Researcher: What surface does this minibinder cover on ejaculatory bulb-specific protein 3 from Folsomia candida?

Target sequence: MGTKFVFLVAAAVMMMLTQTTTGQGVTSEILERINVDTYLQNRRLVEYHINCLLYSGPCDKIGNEIKRLFNSLRYAGITTTECRVCNPDQQRRLAKVARHWQTNYPKAWRDLNEAMRN

Starting binder: QSSSSLSPEIEARLRELLRKALKATGLSDERIEEIVDEAIAAAREDRSKVVNILFDAYEEAGATYPGMFDHELFEVLFPA

Backbone model:
């Protein structure tokens, strides 16, 4: 259950951040339309959003979208390990984001997974 | 990141979005224009470099970061 389950849960959460309409589930169109590789390269920006999401740091409009999406997923009890609503490209993007967090932000990764269980 | 990635239309829009993002800093209009010029020069090389310039401007001003990135600015800085 450990690392593999935790990885898949976080990947699903990040992927679900791409939806912005209530009729189509939980996504954010803006987060789906950006280049995640370029975004992830900016450590200050990623850390800024991590602090917004997990550590009561200040939130910009993007951070508020991430926070709202994450809280909606927690409230709905979504724990899927495969993101059954994701297409293959979305799943590849989530895997890339998850690996990056696991490698570069291991405490945030653990805290995110704990937050998903609570 | 080719020279075509920052067309005159995109550059004009980015300048407007950057001025909007920097208004909250309380920096003088003159200082804001200097930062915008620096940011546009950086964006021609790599749009993601604008992010650090904005963070540096907010630190210079002692300002918090709420509202720094709106959706349109974010999409321009990280094109698919």
């Amino acid at each position: 259950m450990g690392t593999k389950f935790v990885f898949l849960v976080a990947a699903a959460v990040m992927m679900m951040l791409t939806q912005t309409t209530t009729g189509q589930g939980v996504t954010s169109e803006i987060l789906e339309r950006i280049n995640v590789d370029t975004y992830l390269q900016n450590r200050r920006l990623v850390e800024y959003h991590i602090n917004c999401l997990l550590y009561s740091g200040p939130c910009d409009k993007i951070g508020n979208e991430i926070k709202r999406l994450f809280n909606s997923l927690r409230y709905a009890g979504i724990t899927t390990t495969e993101c059954r609503v994701c297409n293959p490209d979305q799943q590849r993007r989530l895997a890339k984001v998850a690996r990056h967090w696991q490698t570069n932000y291991p405490k945030a990764w653990r805290d995110l997974n704990e937050a998903m269980r609570n | 990141q080719s020279s075509s990635s920052l067309s005159p239309e995109i550059e004009a829009r980015l300048r407007e979005l950057l001025r909007k993002a920097l208004k909250a800093t309380g920096l003088s209009d003159e200082r804001i224009e200097e930062i915008v010029d620096e940011a546009i020069a950086a964006a021609r090389e790599d749009r993601s470099k604008v992010v650090n310039i904005l963070f540096d401007a907010y630190e210079e001003a002692g300002a918090t970061y709420p509202g720094m990135f709106d959706h349109e600015l974010f999409e321009v800085l990280f094109p698919a």

Modeller: It covers a largely helical, hydrophobic patch formed by target Ile34, Tyr39, Leu45, Tyr48 and Ile62, bordered by Arg33 and Arg44. Binder Phe55, Phe74 and Phe78 rest on the patch, while acidic side chains pair with the arginines. All structures and outcomes here are computed predictions about the interface, not measurements.

Researcher: The first trial mutates binder tyrosine 65 to glutamine and alanine 80 to glutamine. What happens?

Modeller: The pair is predicted to stabilize the complex and becomes the baseline. Gln65 loses most contact with target Tyr48, but Gln80 lies against target Arg33 and Ile34 and hydrogen-bonds to the backbone of Glu32 and Ile34. That anchoring may outweigh the loss, though neither mutation is isolated.

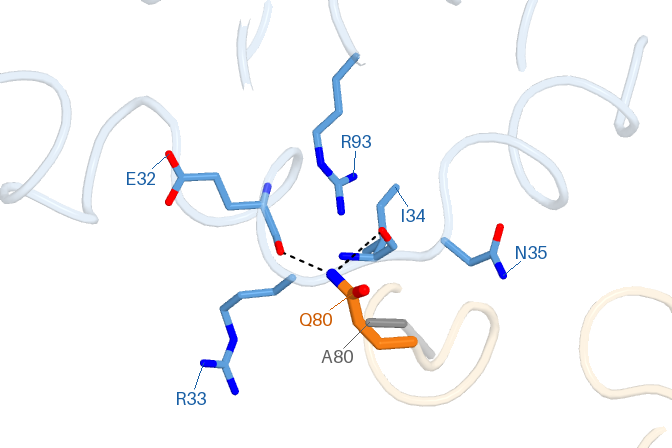
Alanine 80 (gray) to glutamine (orange), with target residues including Glu32, Arg33 and Ile34 in blue. Throughout, dashed lines are the polar contacts of just the one model drawn; the description keeps to bonds found in a majority of the models.

Researcher: And proline 79 to isoleucine with glutamine 80 to leucine?

Modeller: They are predicted to destabilize the complex, so the baseline stays. Ile79 reaches target Arg33 and Ile34, but leucine's side chain cannot make Gln80's hydrogen bonds, a plausible cost.

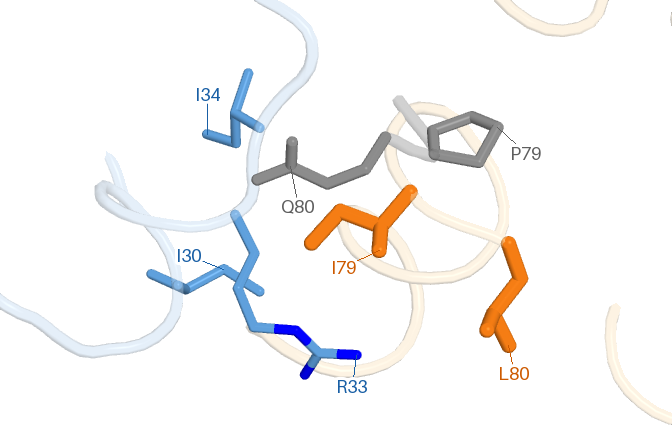
Proline 79 to isoleucine and glutamine 80 to leucine near target Arg33 and Ile34, with the old binder laid onto the new pose.

Researcher: What about threonine 64 to arginine with phenylalanine 74 to valine?

Modeller: Destabilization is predicted, and both are dropped. Phe74 touches target Ile30, Ile34, Tyr39, Leu45, His49 and Ile62, whereas valine keeps only Ile34 and Ile62, probably underfilling the patch. Arg64 finds no lasting partner.

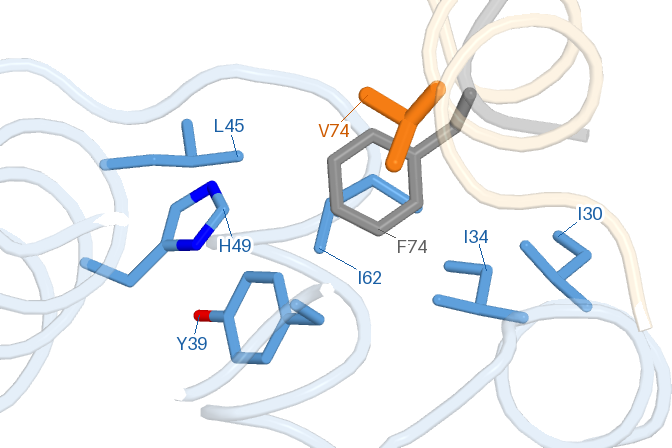
Phenylalanine 74 to valine among target Ile34, Tyr39, Leu45 and Ile62.

Researcher: Glycine 67 to leucine?

Modeller: Predicted stability is about the same, so glycine stays. Leu67 gains packing and a backbone hydrogen bond with target Tyr48, but binder Phe74 loses target His49, perhaps offsetting that.

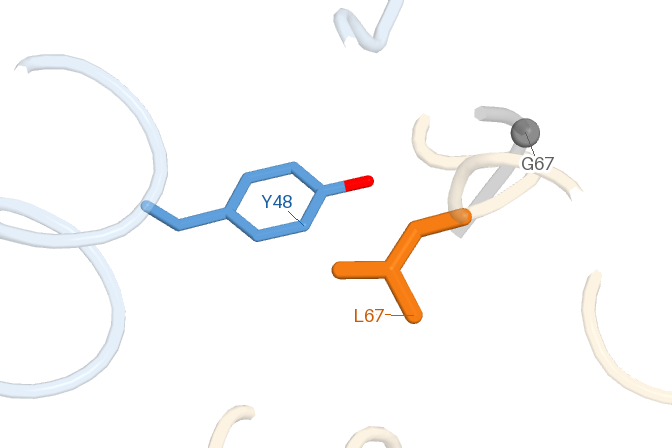
Glycine 67 to leucine beside target Tyr48.

Researcher: How do aspartate 56 to asparagine and glutamate 75 to aspartate fare?

Modeller: They leave modelled stability essentially unchanged and are not kept. Asn56 replaces a salt bridge to target Arg44 with a hydrogen bond, and the shorter Asp75 still pairs with target Arg33.

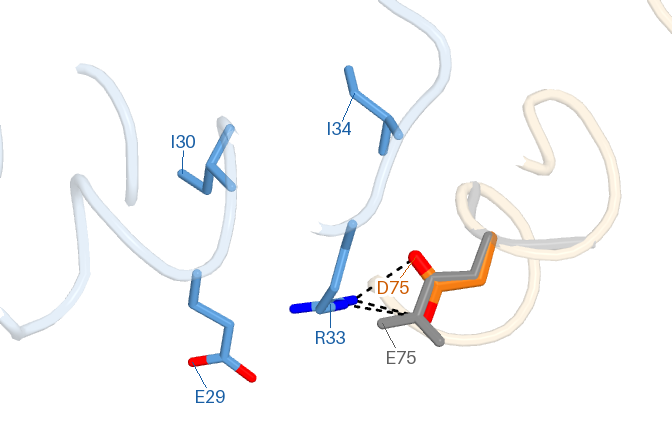
Glutamate 75 to aspartate near target Glu29 and Arg33.

Researcher: Methionine 68 to isoleucine with aspartate 70 to asparagine?

Modeller: The pair is predicted neither to stabilize nor to destabilize the complex, so the baseline holds. Ile68 largely lets go of target Tyr48 while Asn70 settles against target Lys61, possibly an even trade.

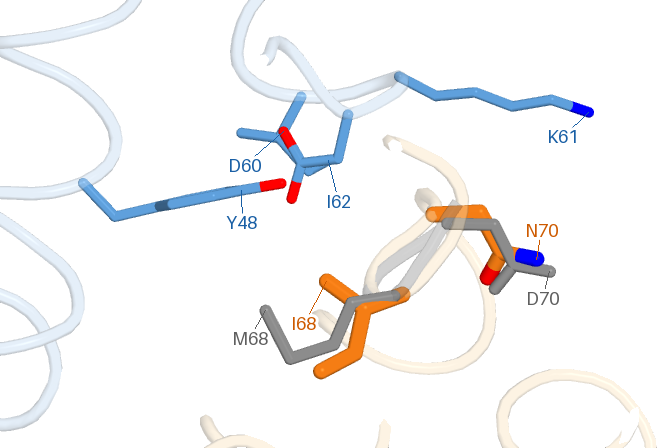
Methionine 68 to isoleucine and aspartate 70 to asparagine near target Tyr48 and Lys61.

Researcher: What follows from valine 51 to arginine and proline 66 to serine?

Modeller: They are predicted to destabilize the complex greatly and are discarded. No reliable binding arrangement emerges, so the new contacts are unknown. Val51 sits against target Asn42 and Leu45, where a long, positive side chain may fit poorly, especially near Arg44.

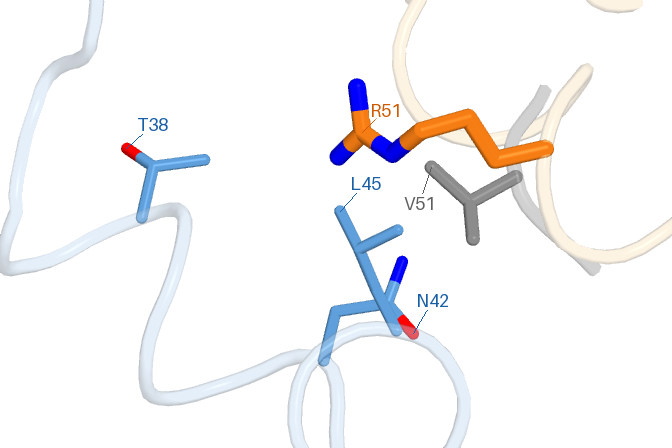
Valine 51 to arginine near target Thr38, Asn42 and Leu45.

Researcher: Glutamate 59 to aspartate with phenylalanine 69 to tyrosine?

Modeller: Little changes in predicted stability, and neither is adopted. Asp59 preserves the salt bridge to target Arg44, and Tyr69 keeps a ring on target Leu45 while also reaching Asp60.

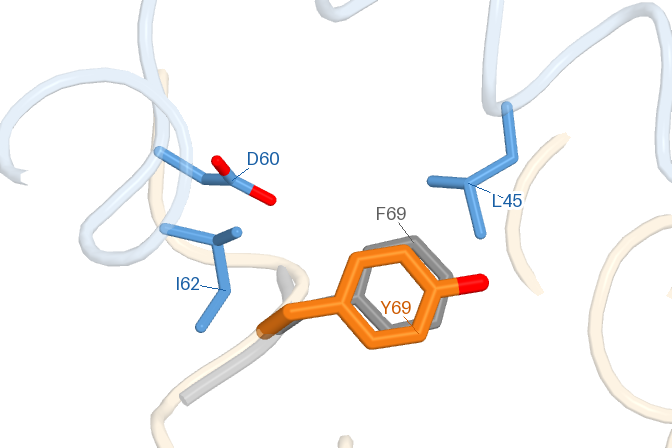
Phenylalanine 69 to tyrosine beside target Leu45, Asp60 and Ile62.

Researcher: And phenylalanine 55 to histidine with phenylalanine 78 to tyrosine?

Modeller: Strong destabilization is predicted, so both phenylalanines stay. The variant cannot be placed with confidence. In the baseline, Phe55 covers target Arg44, Leu45 and Tyr48, and Phe78 covers target Ile34, Thr38, Tyr39 and Leu45. More polar rings may suit this surface poorly, though either mutation could be responsible.

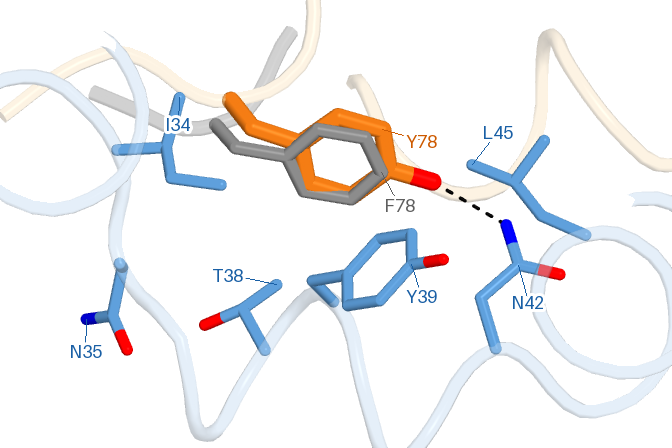
Phenylalanine 78 to tyrosine among target Ile34, Thr38, Tyr39 and Leu45.

Researcher: What about aspartate 56 to proline with aspartate 70 to asparagine?

Modeller: This trial is predicted to destabilize the complex and is set aside. Pro56 loses the salt bridge to target Arg44, while Asn70 again meets target Lys61. Since Asn70 is tolerated in the earlier pair, proline disturbing the binder's third helix is the likelier cause.

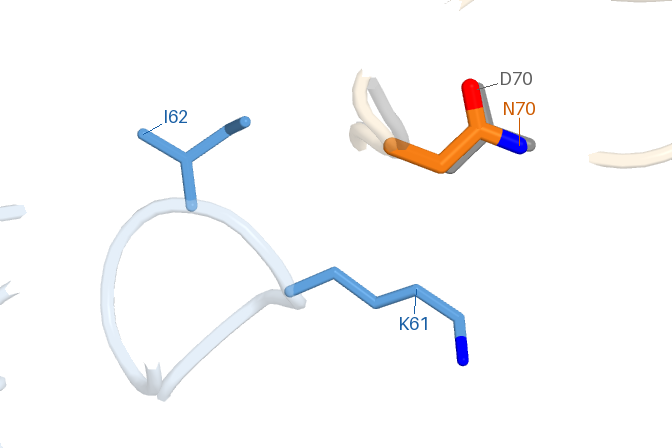
Aspartate 70 to asparagine beside target Lys61 and Ile62.

Researcher: Proline 66 to glutamate with phenylalanine 74 to methionine?

Modeller: Together they are predicted to stabilize the complex, and both join the baseline. Glu66 rests on target Pro58, and both it and binder Gly67 hydrogen-bond to the backbone of target Cys59. Flexible Met74 retains target Ile34, Tyr39, Leu45 and Ile62, reaching further than valine. Either mutation could supply the gain.

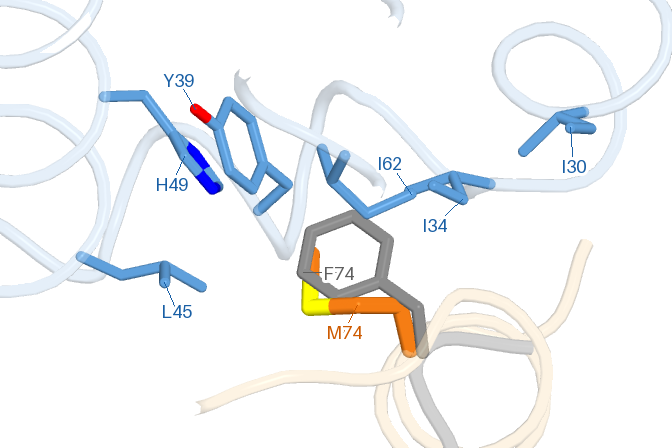
Phenylalanine 74 to methionine among target Ile34, Tyr39, Leu45 and Ile62.

Researcher: What does aspartate 56 to glutamine do alone?

Modeller: Predicted stability holds level, and aspartate stays. Gln56 gives up the salt bridge to target Arg44, suggesting that this pairing is dispensable, although a new hydrogen bond from binder His71 to target Glu65 may compensate.

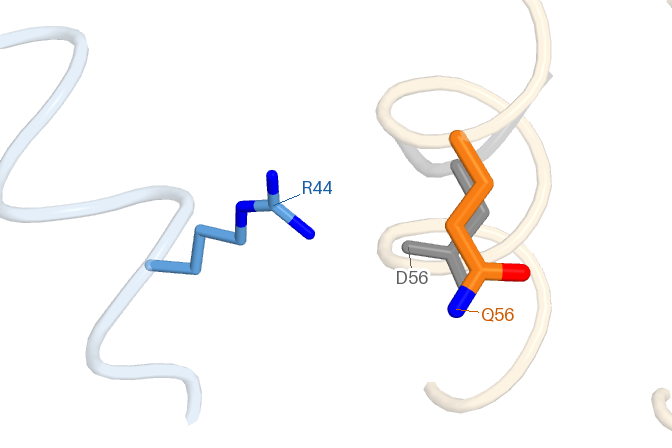
Aspartate 56 to glutamine near target Arg44.

Researcher: Glutamate 66 to tryptophan?

Modeller: The complex is predicted to be about as stable, so the baseline stands. Trp66 loses the hydrogen bond to target Cys59 but lies against Pro58 and Cys59, so packing may substitute for it.

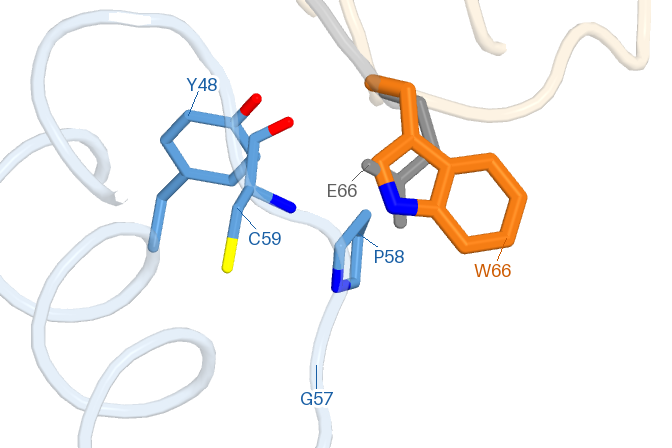
Glutamate 66 to tryptophan beside target Pro58 and Cys59.

Researcher: And glutamate 66 to alanine with phenylalanine 78 to aspartate?

Modeller: These are predicted to destabilize the complex severely and are rejected. There is no dependable structure to interpret. Alanine removes Glu66's polar group, but the stronger suspect is a charge replacing Phe78 against target Ile34, Tyr39 and Leu45, because burying a carboxylate is costly.

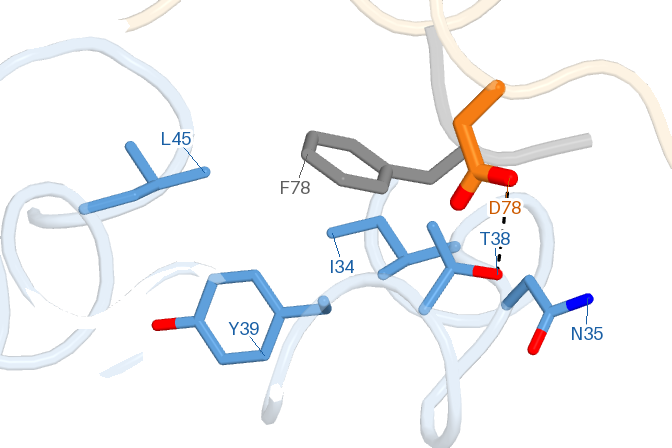
Phenylalanine 78 to aspartate near target Ile34, Tyr39 and Leu45.

Researcher: Glutamate 66 to phenylalanine?

Modeller: No real shift in stability is predicted, and glutamate remains. Phe66 keeps contact with target Pro58 while the loop's hydrogen bonds to target Cys59 disappear, so those bonds seem inessential.

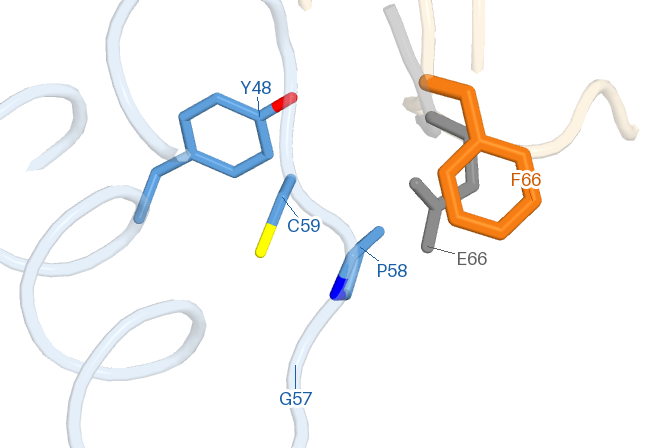
Glutamate 66 to phenylalanine beside target Pro58 and Cys59.

Researcher: What about phenylalanine 78 to leucine?

Modeller: It is predicted to stabilize the complex and enters the baseline. Leu78 keeps target Ile34, Thr38 and Tyr39 and the backbone hydrogen bond with Asn35, but loses Leu45. Elsewhere, binder Asn52 gains a hydrogen bond to target Asn42 as binder Ser48 and Val51 release it. Leucine may fit more comfortably, though the contacts alone do not explain the gain.

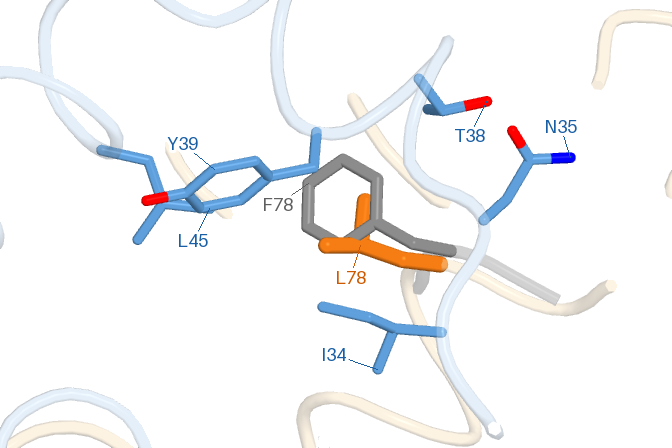
Phenylalanine 78 to leucine among target Ile34, Asn35, Thr38 and Tyr39.

Researcher: Aspartate 56 to glutamine with proline 79 to glutamine?

Modeller: The prediction is a destabilized complex, so neither is kept. Gln56 loses the salt bridge to target Arg44, and Gln79 the backbone hydrogen bond to target Asn35. Gln56 alone is neutral on the previous baseline, which points to Pro79, whose rigidity may position the binder's tail.

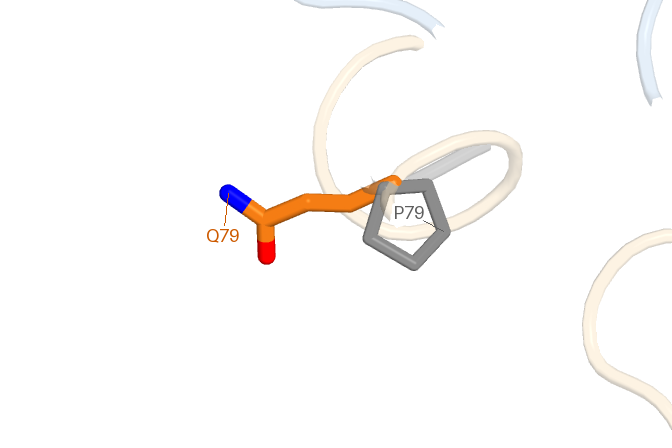
Proline 79 to glutamine, with no target residue close enough to be drawn.

Researcher: And asparagine 52 to tryptophan with glutamine 80 to glycine?

Modeller: A large destabilization is predicted, leaving the baseline in place. The binder's placement becomes uncertain. Bulky tryptophan may crowd target Asn42, while glycine removes the side chain that holds target Glu32 and Ile34, and their effects cannot be separated.

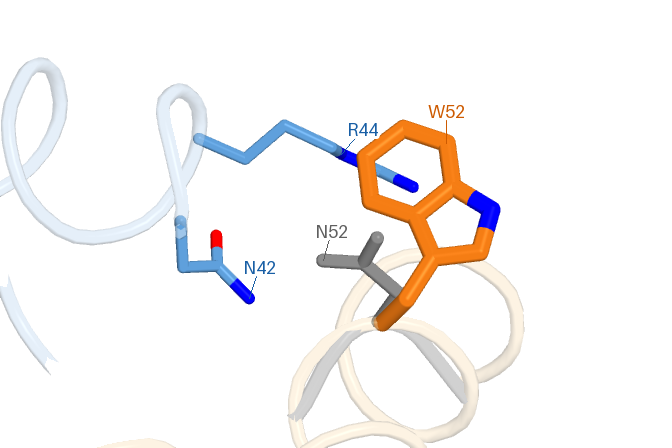
Asparagine 52 to tryptophan near target Asn42 and Arg44, with the variant laid onto the earlier design's pose.

Researcher: Which design is best overall?

Modeller: The one carrying Gln65, Glu66, Met74, Leu78 and Gln80. Together these are predicted to stabilize the complex greatly relative to the start, with a confidently modelled interface.

Final binder: QSSSSLSPEIEARLRELLRKALKATGLSDERIEEIVDEAIAAAREDRSKVVNILFDAYEEAGATQEGMFDHELMEVLLPQ

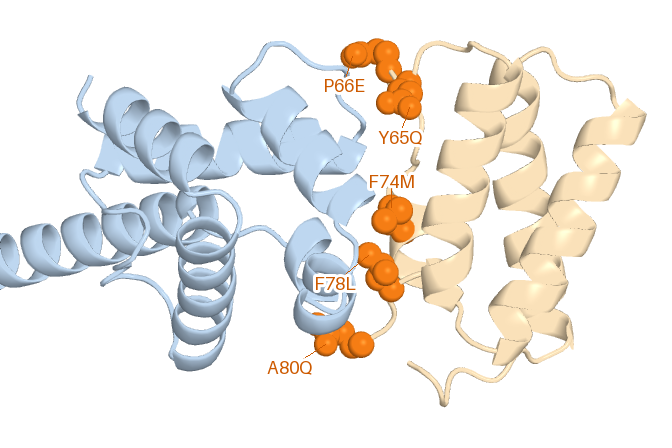
The final complex, with the target pale blue, the binder pale orange and side chains that differ from the start as orange spheres.

Researcher: So what does this target want from a binder?

Modeller: The predictions favor a hydrophobic center, with binder Val51, Phe55 and Phe69 around target Leu45, a long nonpolar side chain such as Met74 reaching target Leu45 and Ile62, and Leu78 against target Ile34 and Tyr39. At the tail, they favor Pro79 and Gln80, which hydrogen-bond along target Glu32 to Asn35. Acids at binder positions 56, 59 and 75 meet the target's arginines but tolerate some substitution, and position 66 accepts glutamate or an aromatic ring against target Pro58.

They disfavor added charge or polarity at binder positions 51, 55 and 78, a small residue at 74, proline at 56, bulk at 52 and loss of the tail's hydrogen bonds. Those cautions all come from paired mutations, so each remains an inference.